# Substitutions in a nanobody against a Sphingomonadales nuclease

A surface of small residues and exposed backbone poses a chemical problem: a binder has few large side chains to grip, and burying polar backbone groups costs them their hydrogen bonds to water. This site on a Sphingomonadales nuclease combined glycine-containing loops with strand and helix residues, mostly uncharged.

Target sequence: MMLALAAAVALTGCVATDGDTVRCGDQRIRLLGIDAPEMPGHCRRGRICAPGDPITSKASLAAALTLGPIRFEQVTTDRYGRAVGIVWAGNVNTSCWQLRRGQAVYRKDWDHRGVIGRCVA

Starting nanobody: QVQLVESGGGLVQPGGSLRLSCAASGFIFSKYSMPWVRQPPGKGLEWVSGIGRDGKDTIYADSVEGRFTIIRDNDKKMVYLQMTSLKTEDTAVYYCAKGGSNPETGVFVYEGQGTQVTVSS

This is the structural model for those sequences.
């Protein structure tokens, strides 16, 4: 069985809700392969949460979303019903944007098909 | 009224340089990103570059990265595109645009007549 090619779709009106999550209208999108610092009160007891400043991490993603046309390439859906995939701003993969700026940490176990790991190598 | 006035285009030989200017008025300039886009002969608009509202974040299409530099001056309400190592495929009408601001991401407003860049030997 051949897998269908993933198609990127243009989006507008997107906002960062934190450093690894975008909302476009009613659609919630999780950035593939990264884990960003949590907002105050959102790092549940017993979890290992990404280090860093959640306000700075969110602001970094918000800045990227303003810079170019937004396209989304969905890879999967998580257990909470969020689309998970690659959000592009112009030619920039926003997961890579966050990693290169130290605003999220790479999670290999969340990087379906290994595409995000390439931007940190 | 949003008004965008592009200038600085012309005829140059391959390998040459040009600096495009964009004068903006009719909106709070420092609130918005300011992309450049272009329209090659017989083709649709293609995104070239974007710059964040404080001038610190820049992104470029792969075809121009390393050759073009975008800068802005918020006091003068100006955006510039410094183009070097020009190629014939850079021939196009160039437009600046009022770009994104949260939550107005992914929406570009093109008001000017553009400036023609022709790269020909």
């Amino acid at each position: 069985m051949m897998l269908a090619l993933a198609a990127a779709v243009a989006l507008t009106g997107c906002v960062a809700t934190d450093g690894d999550t975008v909302r476009c209208g009613d659609q919630r999108i999780r950035l593939l392969g990264i884990d960003a610092p949590e907002m105050p009160g959102h790092c549940r007891r017993g979890r290992i949460c990404a280090p860093g400043d959640p306000i700075t991490s969110k602001a970094s993603l918000a800045a990227a979303l303003t810079l170019g046309p937004i396209r989304f390439e969905q890879v999967t859906t998580d257990r909470y019903g969020r689309a998970v995939g690659i959000v592009w701003a112009g030619n920039v993969n926003t997961s890579c944007w966050q990693l290169r700026r130290g605003q999220a940490v790479y999670r290999k176990d969340w990087d379906h098909r290994g595409v995000i790991g390439r931007c940190v190598a | 009224q949003v008004q965008l006035v592009e200038s600085g285009g012309g005829l140059v030989q391959p390998g040459g340089s040009l600096r495009l200017s964009c004068a903006a008025s009719g909106f709070i300039f420092s609130k918005y990103s300011m992309p450049w886009v272009r329209q090659p002969p017989g083709k649709g608009l293609e995104w070239v570059s974007g710059i964040g509202r404080d001038g610190k974040d820049t992104i470029y299409a792969d075809s121009v990265e390393g050759r073009f530099t975008i800068i802005r001056d918020n006091d003068k309400k100006m955006v510039y595109l410094q183009m070097t190592s020009l190629k014939t495929e850079d021939t196009a009408v160039y437009y600046c645009a009022k770009g994104g601001s949260n939550p107005e991401t992914g929406v570009f407003v093109y008001e000017g007549q553009g400036t023609q860049v022709t790269v020909s030997s």

All structures and effects on binding described here came from a structure prediction model, and none was measured at the bench. Numbering is sequential along each chain rather than by an antibody scheme, and residues belong to the nanobody unless marked as the target's.

In the starting complex, S33 hydrogen-bonded to the backbone of target T66, while W47 and F108 both rested against target P69. D57 packed against target W97 and formed a salt bridge with target R101. I59 covered target L67 and V92, and T105 and V107 lay along target T12 to C14. Each step was compared with the reference, the best design up to that point.

## 1. S33R

S33R was expected to weaken the complex greatly. Serine had bonded to the backbone of target T66 and touched target L67, whereas the arginine variant could not be placed reliably. A long, charged side chain probably had no room so near the target backbone.

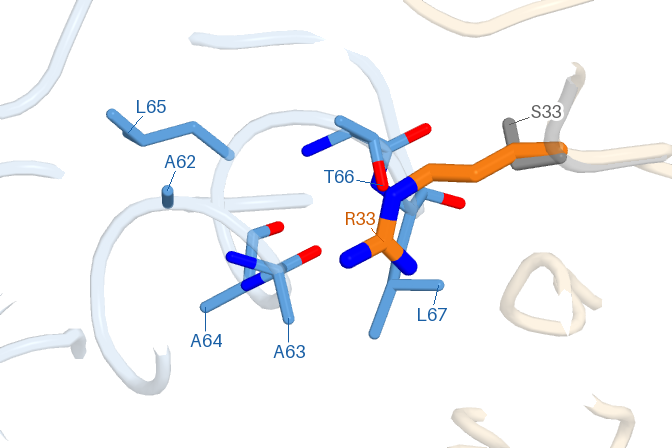
S33R laid onto the reference pose near target T66 and L67, with the old side chain gray, the new one orange and target residues blue. Throughout, dashed lines are the polar contacts of just the one model drawn; the description keeps to bonds found in a majority of the models.

## 2. G50D

The model suggested that G50D left affinity far lower than before. Glycine had only grazed target L67, and with aspartate no dependable binding mode emerged. Burying a charge beside that leucine may have been too costly.

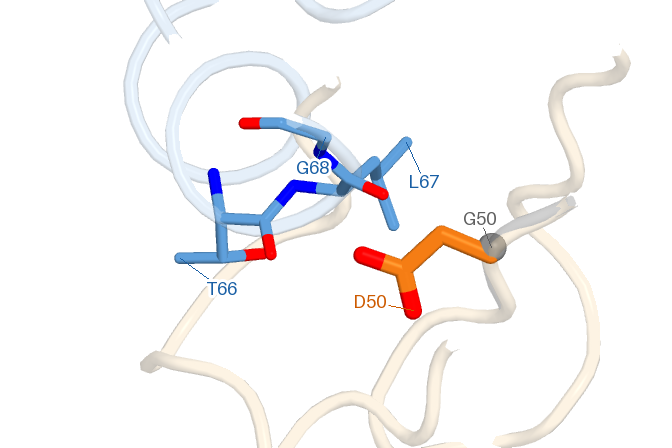
G50D overlaid on the reference pose, with target T66, L67 and G68.

## 3. T105A

The predicted effect of T105A on binding was an improvement, and the variant became the reference. Threonine had hydrogen-bonded to the backbone of target G13 and C14 and packed against target L65 and T66. Alanine kept only the target L65 contact, while W47 gained one with target G68. The contacts did not readily explain the gain, though a smaller side chain may have eased crowding.

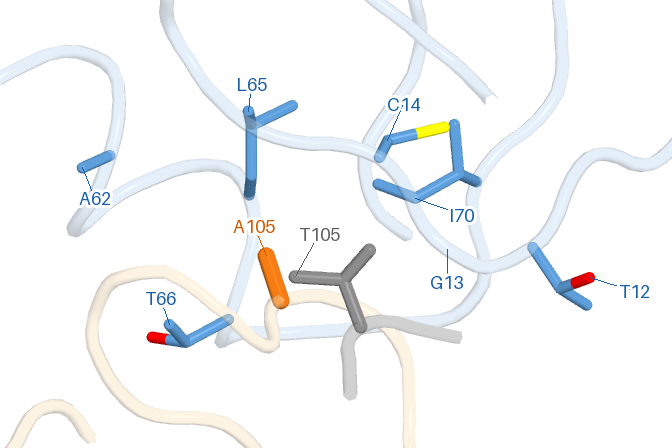
T105A among target G13, C14, L65 and T66.

## 4. P103S

P103S, when placed in the reference, shifted predicted binding very favorably and was carried forward. Proline had rested on target V15, whereas serine only brushed target C14 and V15. Elsewhere, D57 picked up target L67. These changes seemed small for such a gain, so release of the proline ring's constraint may have let the loop settle better.

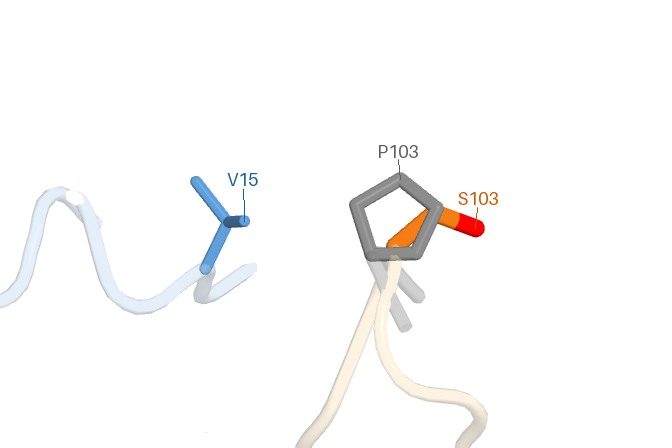
P103S beside target V15.

## 5. S33Y

When S33Y was applied, binding was predicted to weaken sharply. Serine had touched target T66 and bonded to its backbone, but tyrosine yielded no trustworthy complex. Together with S33R, this suggested a space that suited a short hydrogen-bond donor and excluded bulk.

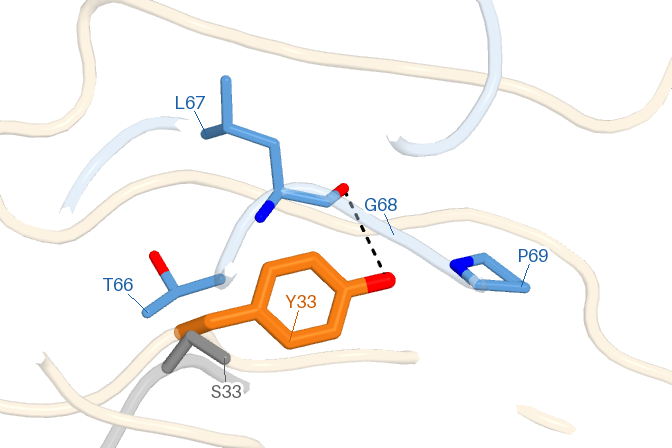
S33Y with target T66, L67, G68 and P69.

## 6. I59D

I59D was expected to strengthen the complex, and it joined T105A+P103S in the reference. Aspartate retained isoleucine's contacts with target L67 and V92, added target G90 and N91, and hydrogen-bonded to the latter's backbone. A105 also gained contact with target T66. A carboxylate can accept a hydrogen bond from a backbone NH, which isoleucine's side chain cannot, and this plausibly accounted for the gain.

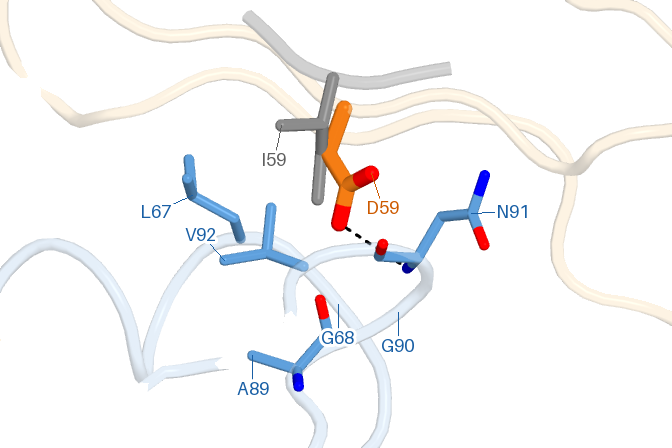
I59D facing target L67, G90, N91 and V92.

## 7. D59G

The model put affinity far lower after D59G. Glycine lost the bond to target N91 and only skimmed target L67 and V92. W47 gained a hydrogen bond to the backbone of target L67 and a contact with target N91, but these apparently could not replace the aspartate.

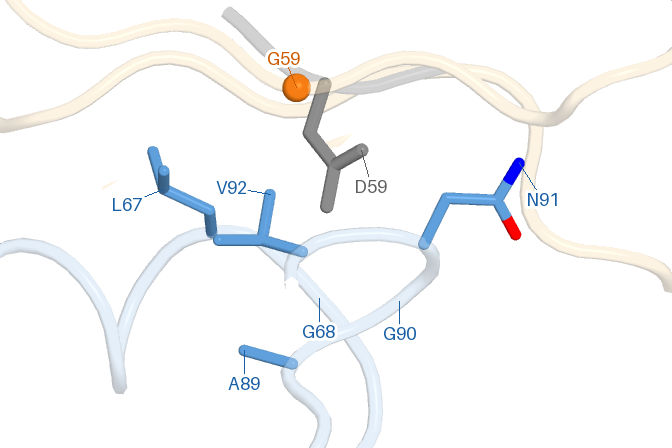
D59G near target L67, N91 and V92.

## 8. F108T

Judged against the reference, the computed effect of F108T was a large reduction in binding. Phenylalanine had lain against target G68 and P69, and with threonine the model found no reliable arrangement. An aromatic face suits the flat surface of glycine and proline, which a short, branched side chain probably could not cover.

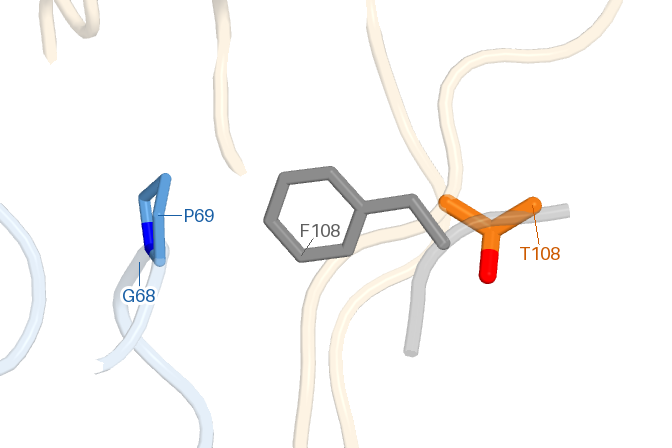
F108T beside target G68 and P69.

## 9. G50W

Placed in the reference, G50W shifted predicted binding very unfavorably. Glycine's faint contact with target L67 gave way to a complex that could not be modelled with confidence. Since both aspartate and tryptophan fared badly, lack of space was a simpler explanation than charge alone.

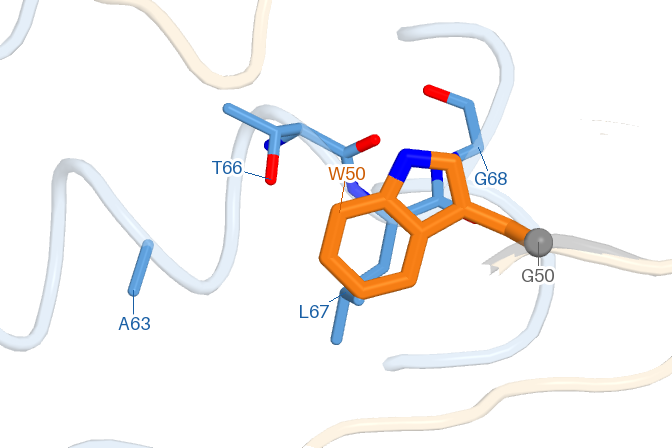
G50W superimposed on the reference pose, with target A63, T66, L67 and G68.

## 10. G106F

With G106F applied, the hold on the target was expected to weaken. Glycine had lightly touched target L11, T12, G13 and I70, whereas phenylalanine lay against target T66, G68 and P69. E104 lost contact with target G13, and A105 lost both its backbone hydrogen bond to that residue, present in this reference, and its contact with target T66. The ring seemed to gain its packing by displacing the surrounding loop.

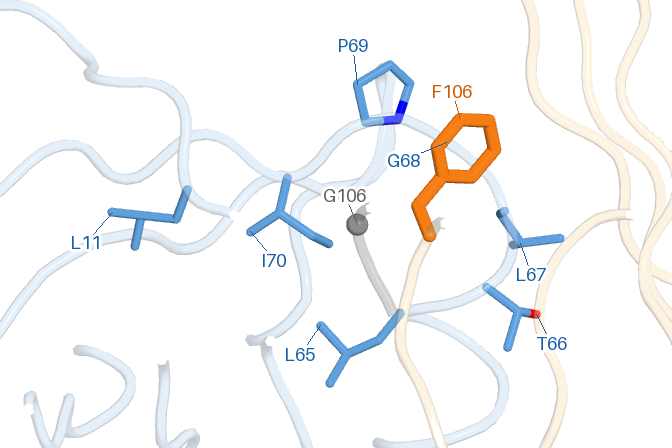
G106F with target L11, T66, G68, P69 and I70.

## 11. G52E

G52E was expected to leave the complex much weaker. Glycine had scarcely reached target L67, while glutamate pressed against target A63 and L67. However, D57 lost target L67, N102 lost target A62, and A105 lost its backbone bond to target G13. A charged side chain wedged against nonpolar helix residues probably pushed the partners out of register.

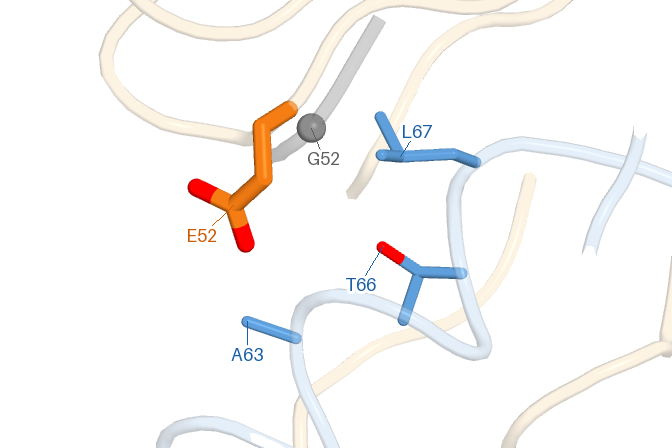
G52E next to target A63, T66 and L67.

## 12. A105R

The model suggested that A105R left affinity far below that of the reference. Alanine had made backbone-to-backbone hydrogen bonds with target G13 and C14 while nestling against target L65 and T66. The arginine variant had no credible placement, consistent with too little room at this position.

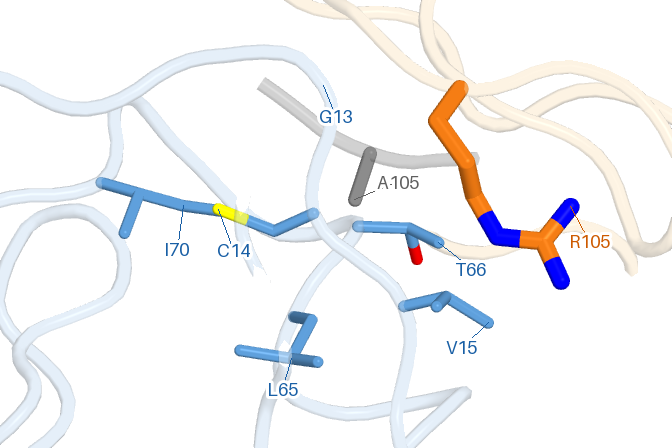
A105R laid onto the reference pose among target G13, C14, L65 and T66.

## 13. F108H

The predicted effect of F108H on binding was a steep reduction. Phenylalanine had covered target G68 and P69, but histidine left the binding mode unresolved. A ring alone was evidently insufficient: histidine and threonine are both smaller and more polar than phenylalanine, which pointed to a need for broad nonpolar surface.

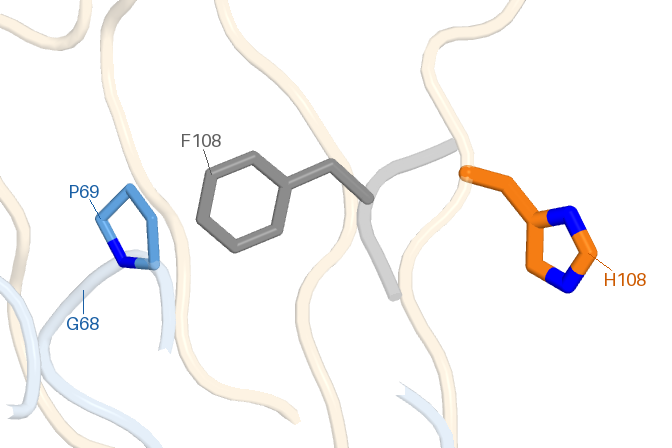
F108H overlaid on the reference pose beside target G68 and P69.

## 14. D59S

D59S, introduced into the reference, shifted modelled binding unfavorably. Serine kept target L67 and hydrogen-bonded to target N91 and to the backbone of target A89 and N91, but gave up packing against target G90 and V92. D62 lost its hydrogen bond to target N91, E104 lost target G13, and A105 lost target T66. Extra local hydrogen bonds apparently did not repay these wider losses.

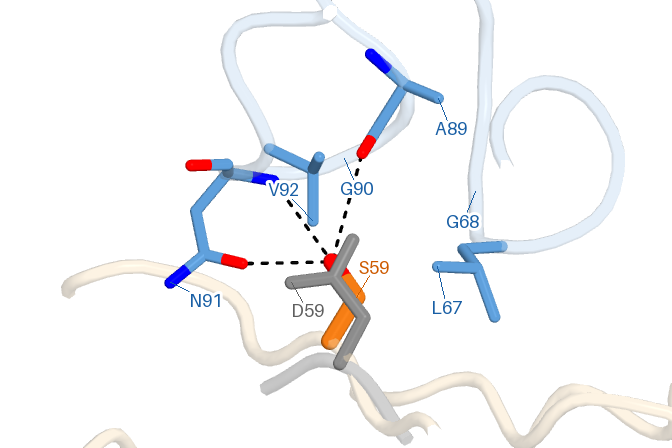
D59S facing target L67, A89, G90, N91 and V92.

## 15. A105I

When A105I was applied, association was predicted to weaken greatly. Isoleucine only grazed target G13, C14 and V15, without alanine's two backbone bonds or its packing against target L65 and T66. E104 also lost target G13. Threonine, arginine and isoleucine all ranked below alanine, suggesting that larger side chains hindered the loop's fit.

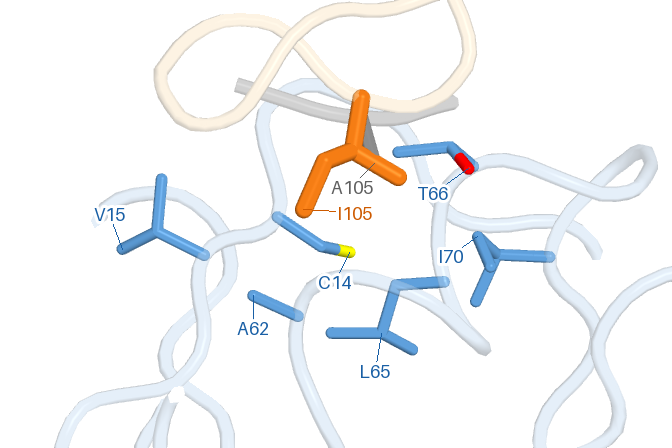
A105I among target C14, V15, L65 and T66.

## 16. G106Y

G106Y was expected to weaken the complex severely. Like phenylalanine, tyrosine exchanged glycine's light contacts for packing against target T66, G68 and P69. A105 gained contact with target C14 but lost target T66 and its backbone bond to target G13, and E104 lost target G13 too. Loop displacement again seemed likely, although the contacts did not explain why tyrosine cost more.

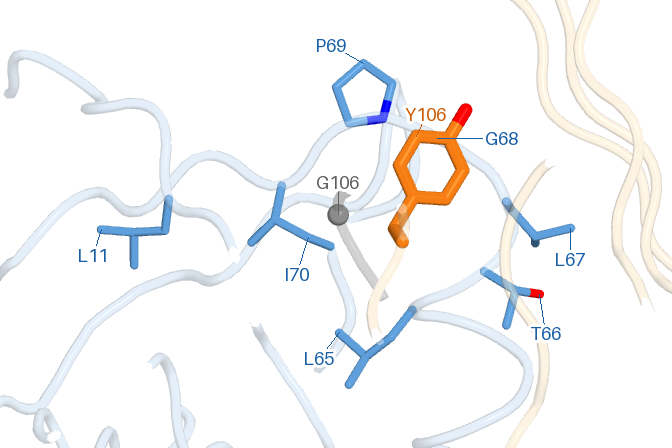
G106Y with target L11, T66, G68, P69 and I70.

## The best design and what the target favored

The highest-ranked design was I59D+P103S+T105A, the reference from step 6 onward. Its predicted binding was far better than that of the start, and its interface was modelled with confidence.

Final sequence: QVQLVESGGGLVQPGGSLRLSCAASGFIFSKYSMPWVRQPPGKGLEWVSGIGRDGKDTDYADSVEGRFTIIRDNDKKMVYLQMTSLKTEDTAVYYCAKGGSNSEAGVFVYEGQGTQVTVSS

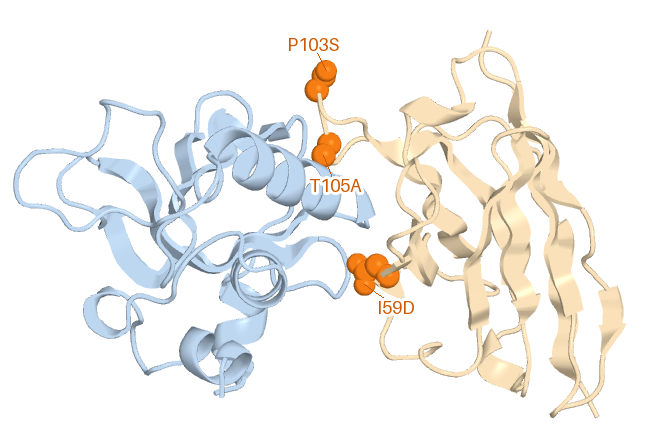
The whole final complex, with the target pale blue, the nanobody pale orange and the side chains of D59, S103 and A105 as orange spheres.

The predictions favored a close approach to the target's backbone through short side chains. Serine at 33 bonded to target T66, alanine at 105 paired its main chain with target G13 and C14, and aspartate at 59 bonded to target N91 and outranked isoleucine, serine and glycine. Serine was preferred to proline at 103, and phenylalanine at 108 was the best tested cover for target G68 and P69.

Other modelled contacts came from positions that were never varied. W47 lay against target G68, P69 and G90, D57 paired with target R101, and Y60 and D62 hydrogen-bonded to target N91.

The predictions disfavored bulk at 33 and 105, smaller polar residues at 108, and every tested replacement of the glycines at 50, 52 and 106. Those glycines made little contact themselves, but keeping them appeared to leave room for their neighbors to reach the target.